Researcher: The target is phosphatidylinositol-4-phosphate 5-kinase from an unclassified Campylobacter, possibly just one domain of it: MIPYNEDYQIYGIKREFYPNGSLKSELSYKTGRPDGISREFYENGHVYEESRYKNGLETEKFVTFYPVDSIQIEGEKLNGNFVGSFKEYYENKQLENEANFNKNGKKRR

The starting binder is a nanobody, numbered sequentially along its chain: QVQLVETGGGLVQPGGSLRLSCTASGFTVKSHDMTWYRQAPGKQRELVAVIGSGNDGTNYTDSVRGRFTISRDNTKNMVYLQMNSLKPEDTAVYYCNVLGRGSWGQGTQVTVSS

Folding the sequences together gives this model.
Amino acid sequence: MIPYNEDYQIYGIKREFYPNGSLKSELSYKTGRPDGISREFYENGHVYEESRYKNGLETEKFVTFYPVDSIQIEGEKLNGNFVGSFKEYYENKQLENEANFNKNGKKRR
Amino acid sequence: QVQLVETGGGLVQPGGSLRLSCTASGFTVKSHDMTWYRQAPGKQRELVAVIGSGNDGTNYTDSVRGRFTISRDNTKNMVYLQMNSLKPEDTAVYYCNVLGRGSWGQGTQVTVSS
Repeated sequence: MIPYNEDYQIYGIKREFYPNGSLKSELSYKTGRPDGISREFYENGHVYEESRYKNGLETEKFVTFYPVDSIQIEGEKLNGNFVGSFKEYYENKQLENEANFNKNGKKRR
Repeated sequence: QVQLVETGGGLVQPGGSLRLSCTASGFTVKSHDMTWYRQAPGKQRELVAVIGSGNDGTNYTDSVRGRFTISRDNTKNMVYLQMNSLKPEDTAVYYCNVLGRGSWGQGTQVTVSS
């Protein structure tokens, strides 16, 4: 289902479904662009990814999950670019990988 | 079914260059955050570079920043890693993947030695 506003722009939540009818994704829209919370789901109904959009671009925190609801990756974006903290975990919640992205590689070193 | 096939690895001298390719099938690279990882012998797999689905924003870990460039060709459904000024510490098997995907291809071996 694709909601529209009075100017024929996508507004509200766009949903997609797996062939078996379970929810696959929800993407929030304002003024024809992604804006707000976005979620993608495994077929088992658990969240695969949660992210945020502003004016069409990913921003702020995003998180991905293993099918068993444990955090897999948590990171940050600004205007669609990877910035700041990036942490990746094993299913047992131990840290696997870690990176810190600044916008232009301006790390103190 | 989702498949990612890495090619372009090889033996190169320090200071040399290589371009890795990743051919994707079963999904479109345009709509996904794409990554390169590498794994040296005896070490765990580590993130190298990312390219975002939105503005194609790129970022790199500090060990490769300024030397490596990730890019994508949406019409060929391919991802690339241009590696310049290669060092012996870049020796590893390189893997292309969708961010957060738990399955890995065979990768492509890069060996930097004199």

Modeller: Every structure and binding effect here is computed rather than measured.

Researcher: If we introduce L99S in the binder's CDR3, should we expect an improvement?

Modeller: No, expect a steep decline. L99 rests against the target's F62, I73, F82 and F86, and with serine there is no reliable pose. A small polar side chain probably leaves that hydrophobic patch uncovered.

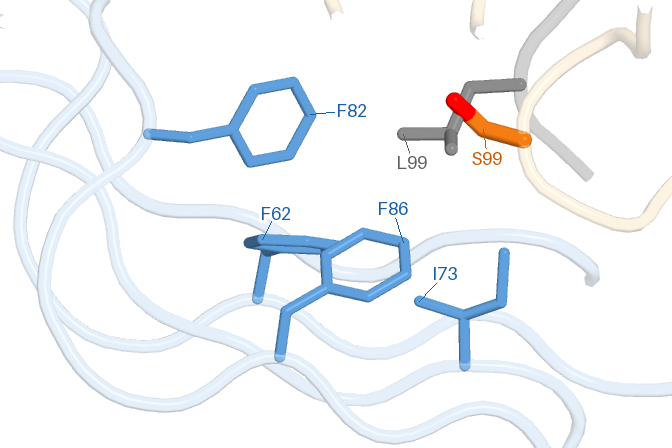
L99S beside target F62, I73, F82 and F86, with the old side chain gray, the new one orange and target residues blue. Only one of the repeated predictions is pictured each time, with dashes for its possible hydrogen bonds; the description keeps to bonds found in a majority of the models.

Researcher: What does D33L, in CDR1, do to affinity?

Modeller: It greatly reduces predicted affinity, and the binder finds no convincing placement. D33 forms a salt bridge with target K77 and touches F82, though it lies near the acidic E49 and E58. Leucine cannot pair with K77, which seems to matter more than relieving repulsion.

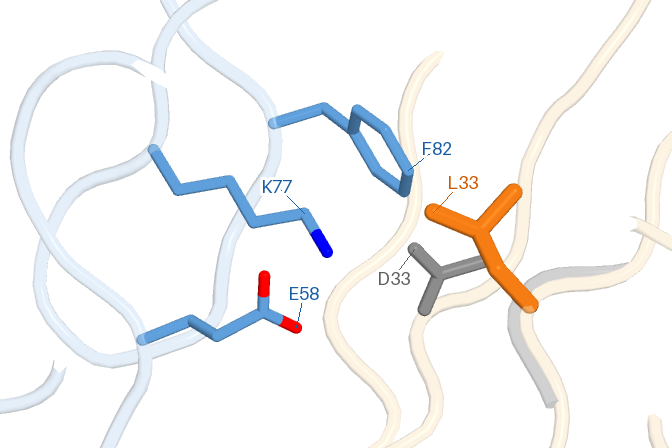
D33L laid onto the earlier pose, with target E58, K77 and F82.

Researcher: Does L99F make the binder less effective?

Modeller: Yes, far less in the prediction, with no trustworthy pose. Phenylalanine is hydrophobic too, but its rigid ring may not fit where leucine meets the target's F62, I73, F82 and F86. The starting design remains the baseline.

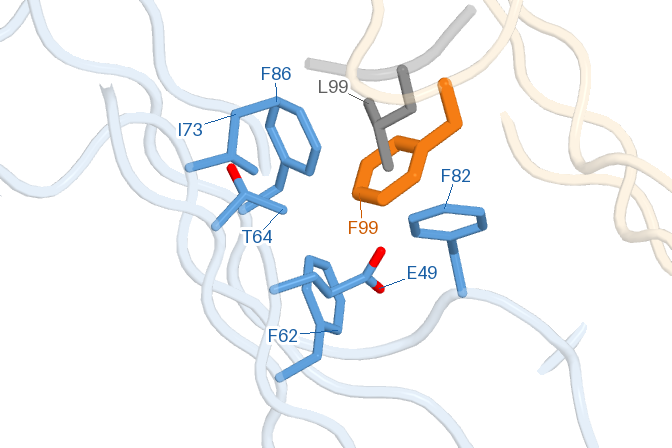
L99F with target F62, I73, F82 and F86.

Researcher: If G102K were made in CDR3, would binding suffer?

Modeller: No, predicted binding improves. Glycine makes no consistent contact, whereas lysine lies along the target's Y66 and Q72 and forms salt bridges with E88 and E96. A long, positive side chain plausibly suits this acidic spot. Binder L47 also gains a backbone hydrogen bond to target N97, and binder D33 is no longer close to target E49. This variant becomes the baseline.

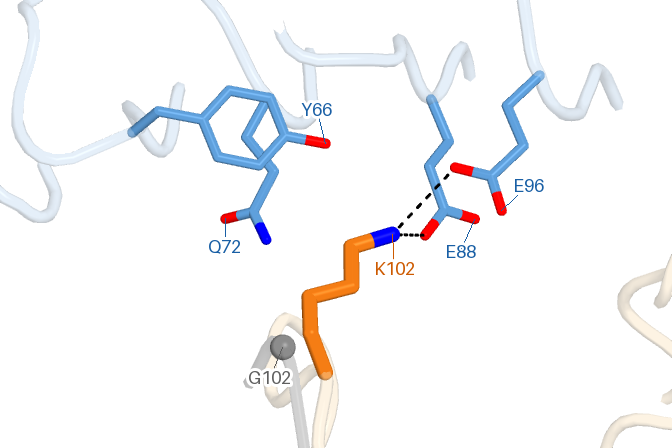
G102K with target Y66, Q72, E88 and E96.

Researcher: How does V50M, in CDR2, fare against the baseline?

Modeller: It is predicted to fare worse. Valine touches the target's F82 and F101, and methionine keeps those while reaching F86. The contacts don't explain the decline, though holding a flexible side chain still may carry a cost.

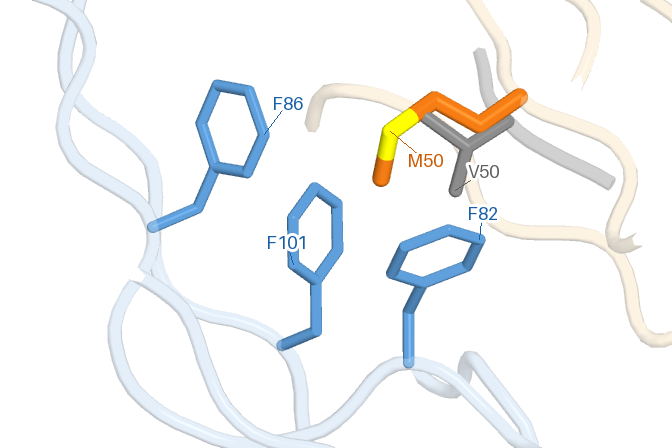
V50M with target F82, F86 and F101.

Researcher: Should we expect D33R, V50A and G57S together to improve the binder?

Modeller: No, expect a large decline, with no dependable pose. Arginine reverses the charge facing target K77, alanine offers less surface to F82 and F101, and serine replaces a CDR2 glycine that only grazes target N81. Their effects can't be separated.

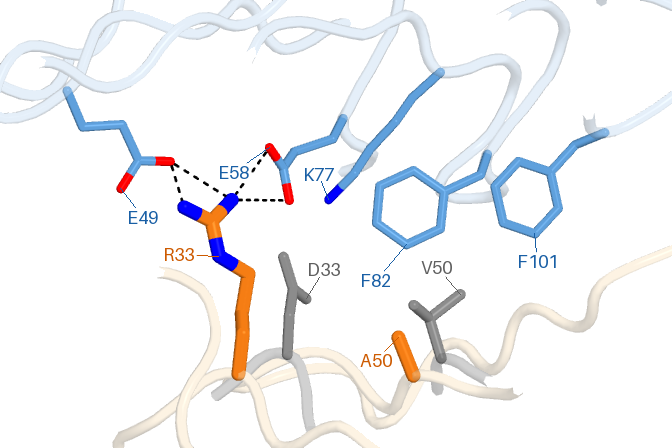
D33R and V50A with target E49, E58, K77, F82 and F101.

Researcher: What do D33E, N55E and N59F do to affinity?

Modeller: They sharply reduce predicted affinity, leaving the pose uncertain. In the baseline's CDR2, N55 hydrogen-bonds to the backbone of target N79, and N59 to that of F82 while touching F101. Both amides are removed, and the acid facing target K77 is lengthened. Any of these could be responsible.

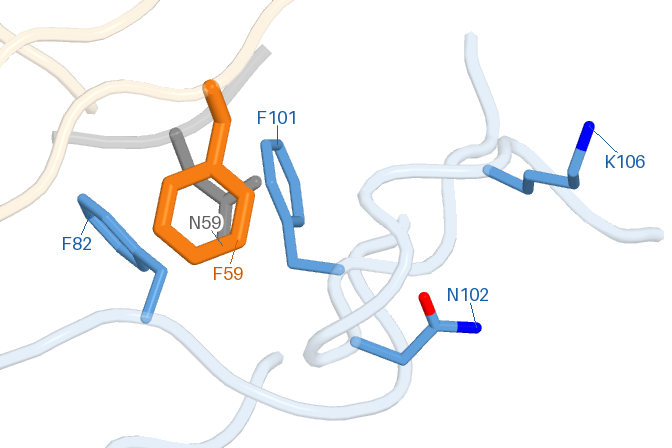
N59F with target F82, F101, N102 and K106.

Researcher: Do G52S, N59L and G100K make the binder less effective?

Modeller: Yes, less effective in the prediction, and the pose shifts. In CDR3, G100's backbone hydrogen bond to target Q72 gives way to one from K100 to Y48. The lysine forms salt bridges with target E49 and E58 but comes near the positive K77. In CDR2, S52 presses on target F82, while L59 loses the hydrogen bond to that residue's backbone. Binder L99 also leaves target F62. The new charge pairs apparently don't repay the disruption.

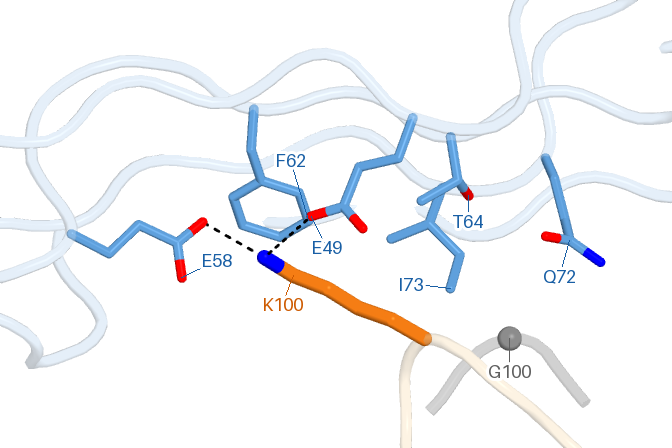
G100K with target E49, E58, F62 and Q72.

Researcher: Would binding suffer with D33S, V50I and G57D?

Modeller: Yes, predicted binding suffers badly. S33 has no lasting contact, so the salt bridge to target K77 is gone. I50 trades target F101 for F86, and D57 settles against target N81. Binder L47 and N55 lose hydrogen bonds too. The missing salt bridge is a suspect, but it isn't isolated.

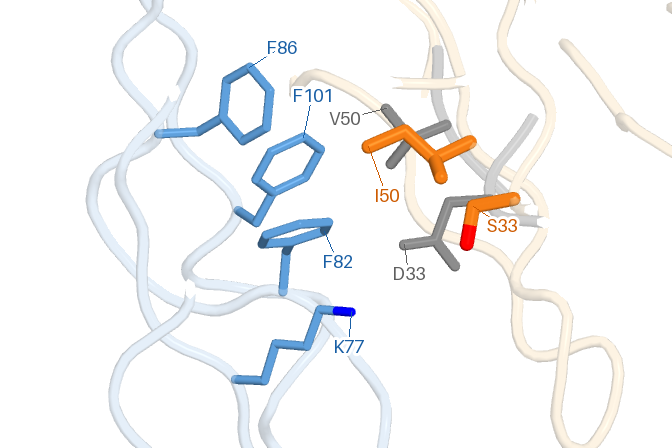
V50I and D33S with target K77, F82, F86 and F101.

Researcher: How does the variant with D33M, N55G and K102R compare with the baseline?

Modeller: It is predicted to fare much worse and has no credible pose. Methionine cannot pair with target K77, and glycine lacks the side chain that bonded to target N79. Arginine keeps the positive charge that suited target E88 and E96, but can't be judged separately here.

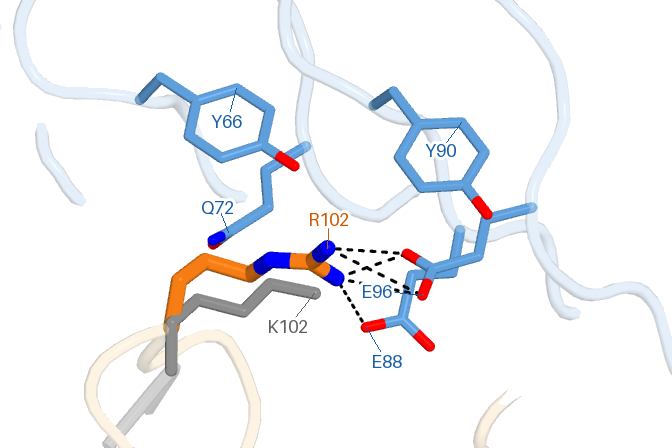
K102R with target Y66, Q72, E88 and E96.

Researcher: If we introduce N55L, N59L and L99I, should we expect an improvement?

Modeller: No, expect a major decline, with the placement unresolved. The leucines cannot make the asparagines' hydrogen bonds to the target backbone at N79 and F82. Isoleucine branches nearer the backbone than leucine and may fit the patch around target F62 and I73 differently.

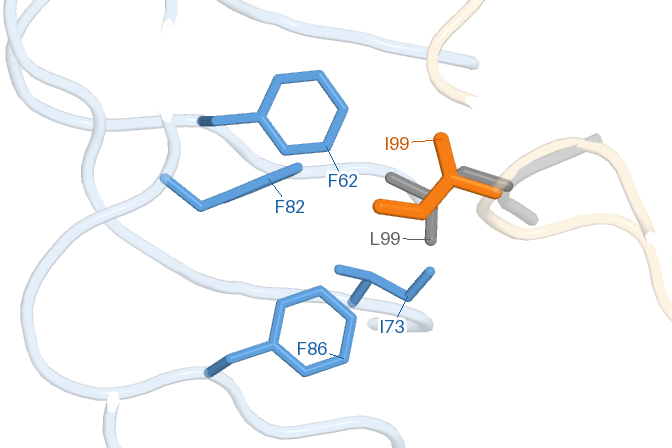
L99I with target F62, I73, F82 and F86.

Researcher: What do I51L, G54N and N55T, all in CDR2, do to affinity?

Modeller: They raise predicted affinity. G54 had no stable contact, but N54 hydrogen-bonds to the backbone of target G56 and E58 and nestles against L57, E58 and G80. T55 exchanges the bond to target N79 for bonds to the G80 backbone and N81. L51, like isoleucine, only brushes target F82. Short polar side chains seem well matched to these target loops, though no single mutation can take the credit. All three enter the baseline, joining G102K.

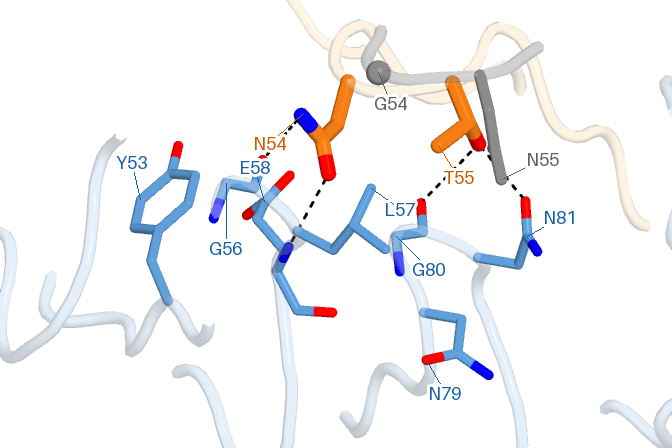
G54N and N55T with target G56, L57, E58, N79, G80 and N81.

Researcher: Do L51E, G52W and N54H make the binder less effective?

Modeller: Yes, much less in the prediction, and no pose is reliable. Positions 51 and 52 only skim target F82, and now carry a charge and a bulky ring. Histidine may not reproduce N54's bonds to the backbone of target G56 and E58. Crowding is plausible, but the cause is unresolved.

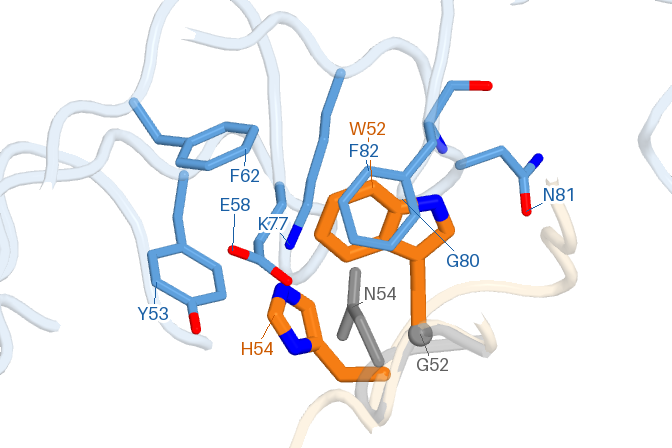
N54H and G52W laid onto the earlier pose, with target E58, G80, N81 and F82.

Researcher: If D56E were made in CDR2, would binding suffer?

Modeller: Yes, it is predicted to suffer. Neither acid touches the target consistently, so the contacts offer no explanation.

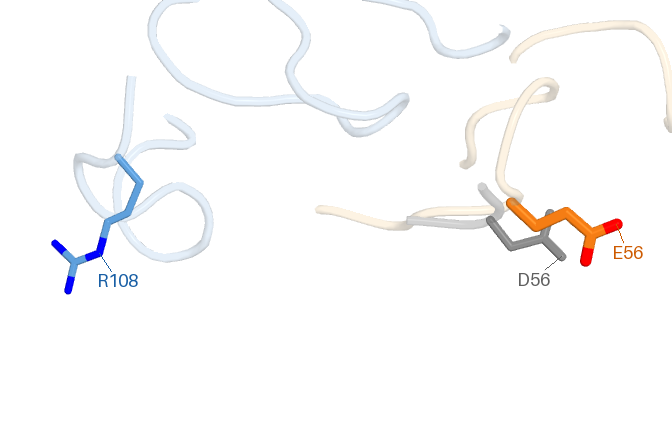
D56E with target R108.

Researcher: How does the variant with G52Q, T55G and T58A, again in CDR2, fare?

Modeller: It is predicted to fare worse. Q52 gains contact with the target's N81 and F82, but G55 loses threonine's bonds to G80 and N81, and position 58 stays peripheral. Binder G57 gains a backbone bond to target N81, while binder D33 and V50 lose touch with target F82 and F101, respectively. The losses seem to outweigh the gains.

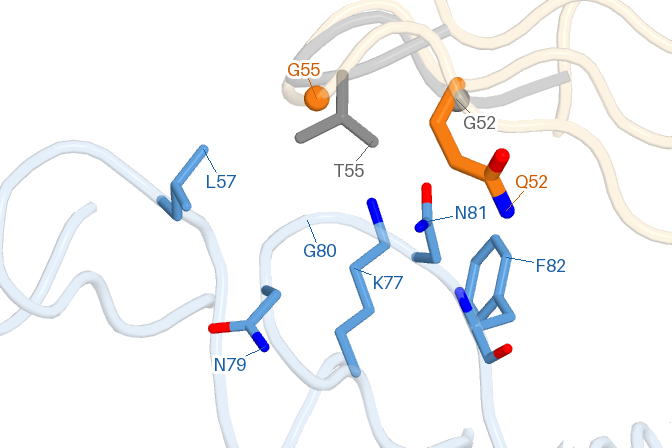
T55G and G52Q with target G80, N81 and F82.

Researcher: Should we expect N59L alone to improve the binder?

Modeller: No, expect a severe decline, without a convincing pose. Leucine is about the size of asparagine but cannot hydrogen-bond to the backbone of target F82, which suggests that bond matters. The earlier variant with G52S, N59L and G100K declined less, so the cost seems to depend on context.

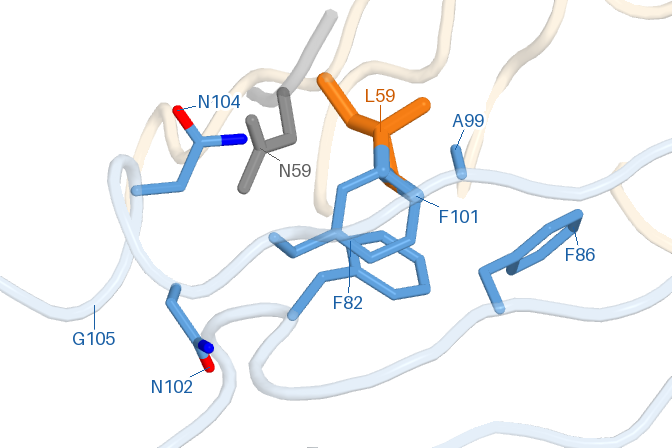
N59L with target F82, F86 and F101.

Researcher: What does L99D do to affinity?

Modeller: It drastically reduces predicted affinity. Aspartate keeps none of leucine's contacts with the target's F62, I73, F82 and F86, probably because burying a charge there is costly. Binder N54 and T55 also lose their bonds to the backbone of target E58 and G80.

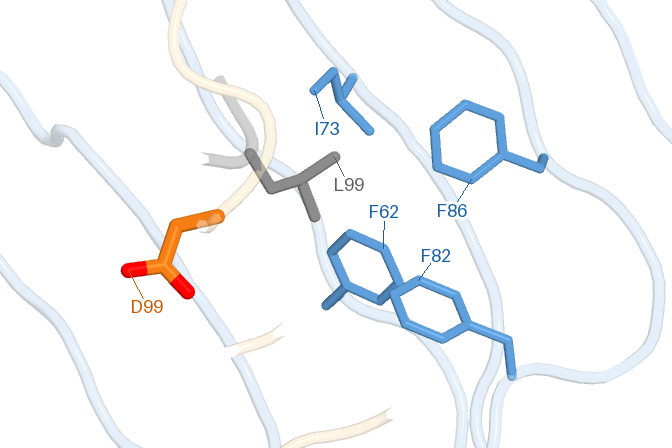
L99D with target F62, I73, F82 and F86.

Researcher: Do D33S, N54S and L99V make the binder less effective?

Modeller: Yes, far less in the prediction. S33 still touches target F82 but loses the salt bridge to K77, and S54 makes no sustained contact. V99 reaches the target's F82 and F86 but not F62 or I73. Each smaller side chain gives something up, so the damage may be shared.

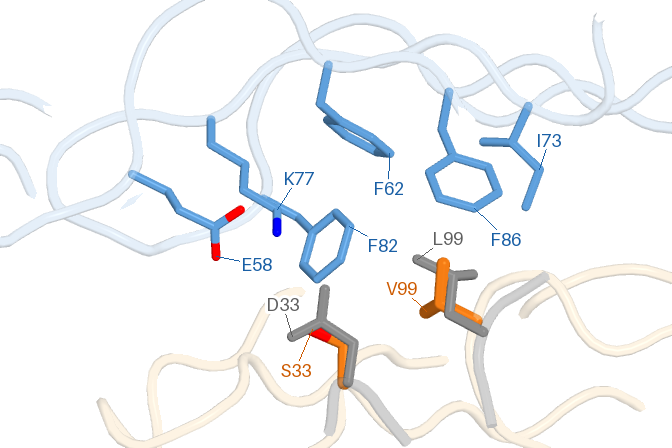
L99V and D33S with target F62, I73, K77, F82 and F86.

Researcher: If G57R were made, would binding suffer?

Modeller: Yes, predicted binding declines. Glycine only grazed target N81, whereas arginine lies against N79 and N81 and hydrogen-bonds to the N79 backbone. However, binder N54 loses its hold on target E58, and T55 its bond to the G80 backbone. The arginine seems to gain contacts at its neighbours' expense.

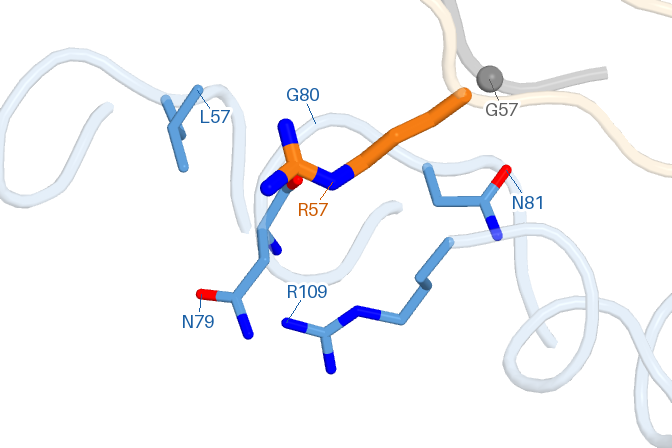
G57R with target L57, N79, G80 and N81.

Researcher: Which design comes out best overall?

Modeller: The one carrying I51L, G54N, N55T and G102K. It is predicted to bind far better than the start, and its modelled interface is confident.

Its sequence is: QVQLVETGGGLVQPGGSLRLSCTASGFTVKSHDMTWYRQAPGKQRELVAVLGSNTDGTNYTDSVRGRFTISRDNTKNMVYLQMNSLKPEDTAVYYCNVLGRKSWGQGTQVTVSS

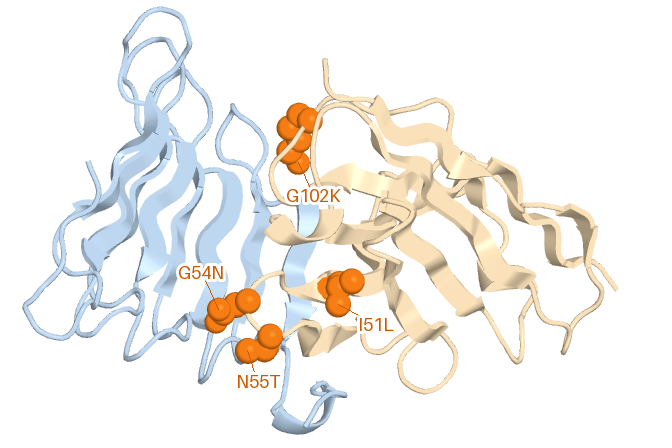
The final complex, with the target pale blue, the binder pale orange and side chains that differ from the start as orange spheres.

Researcher: What does this target want from a binder?

Modeller: The predictions favor a hydrophobic centre with well-placed polar contacts around it. Binder L99 covers the target's F62, I73, F82 and F86, and compact V50 meets F82 and F101. For charges, they favor aspartate at binder position 33, facing target K77, and lysine at 102, facing E88 and E96. In CDR2, they favor short hydrogen-bonding side chains: N59 for the backbone of target F82, and N54 with T55 for the loops around target G56 and G80. Binder Y37, Q44, L47 and G100 add hydrogen bonds in the model, though the three framework residues were never varied.

They disfavor making position 99 polar, charged or aromatic, and replacing D33 or N59 with a hydrophobic residue. Longer side chains at 50, 56 and 57 also lower predicted binding, even where they add contacts, so a new interaction is best judged by what else it disturbs.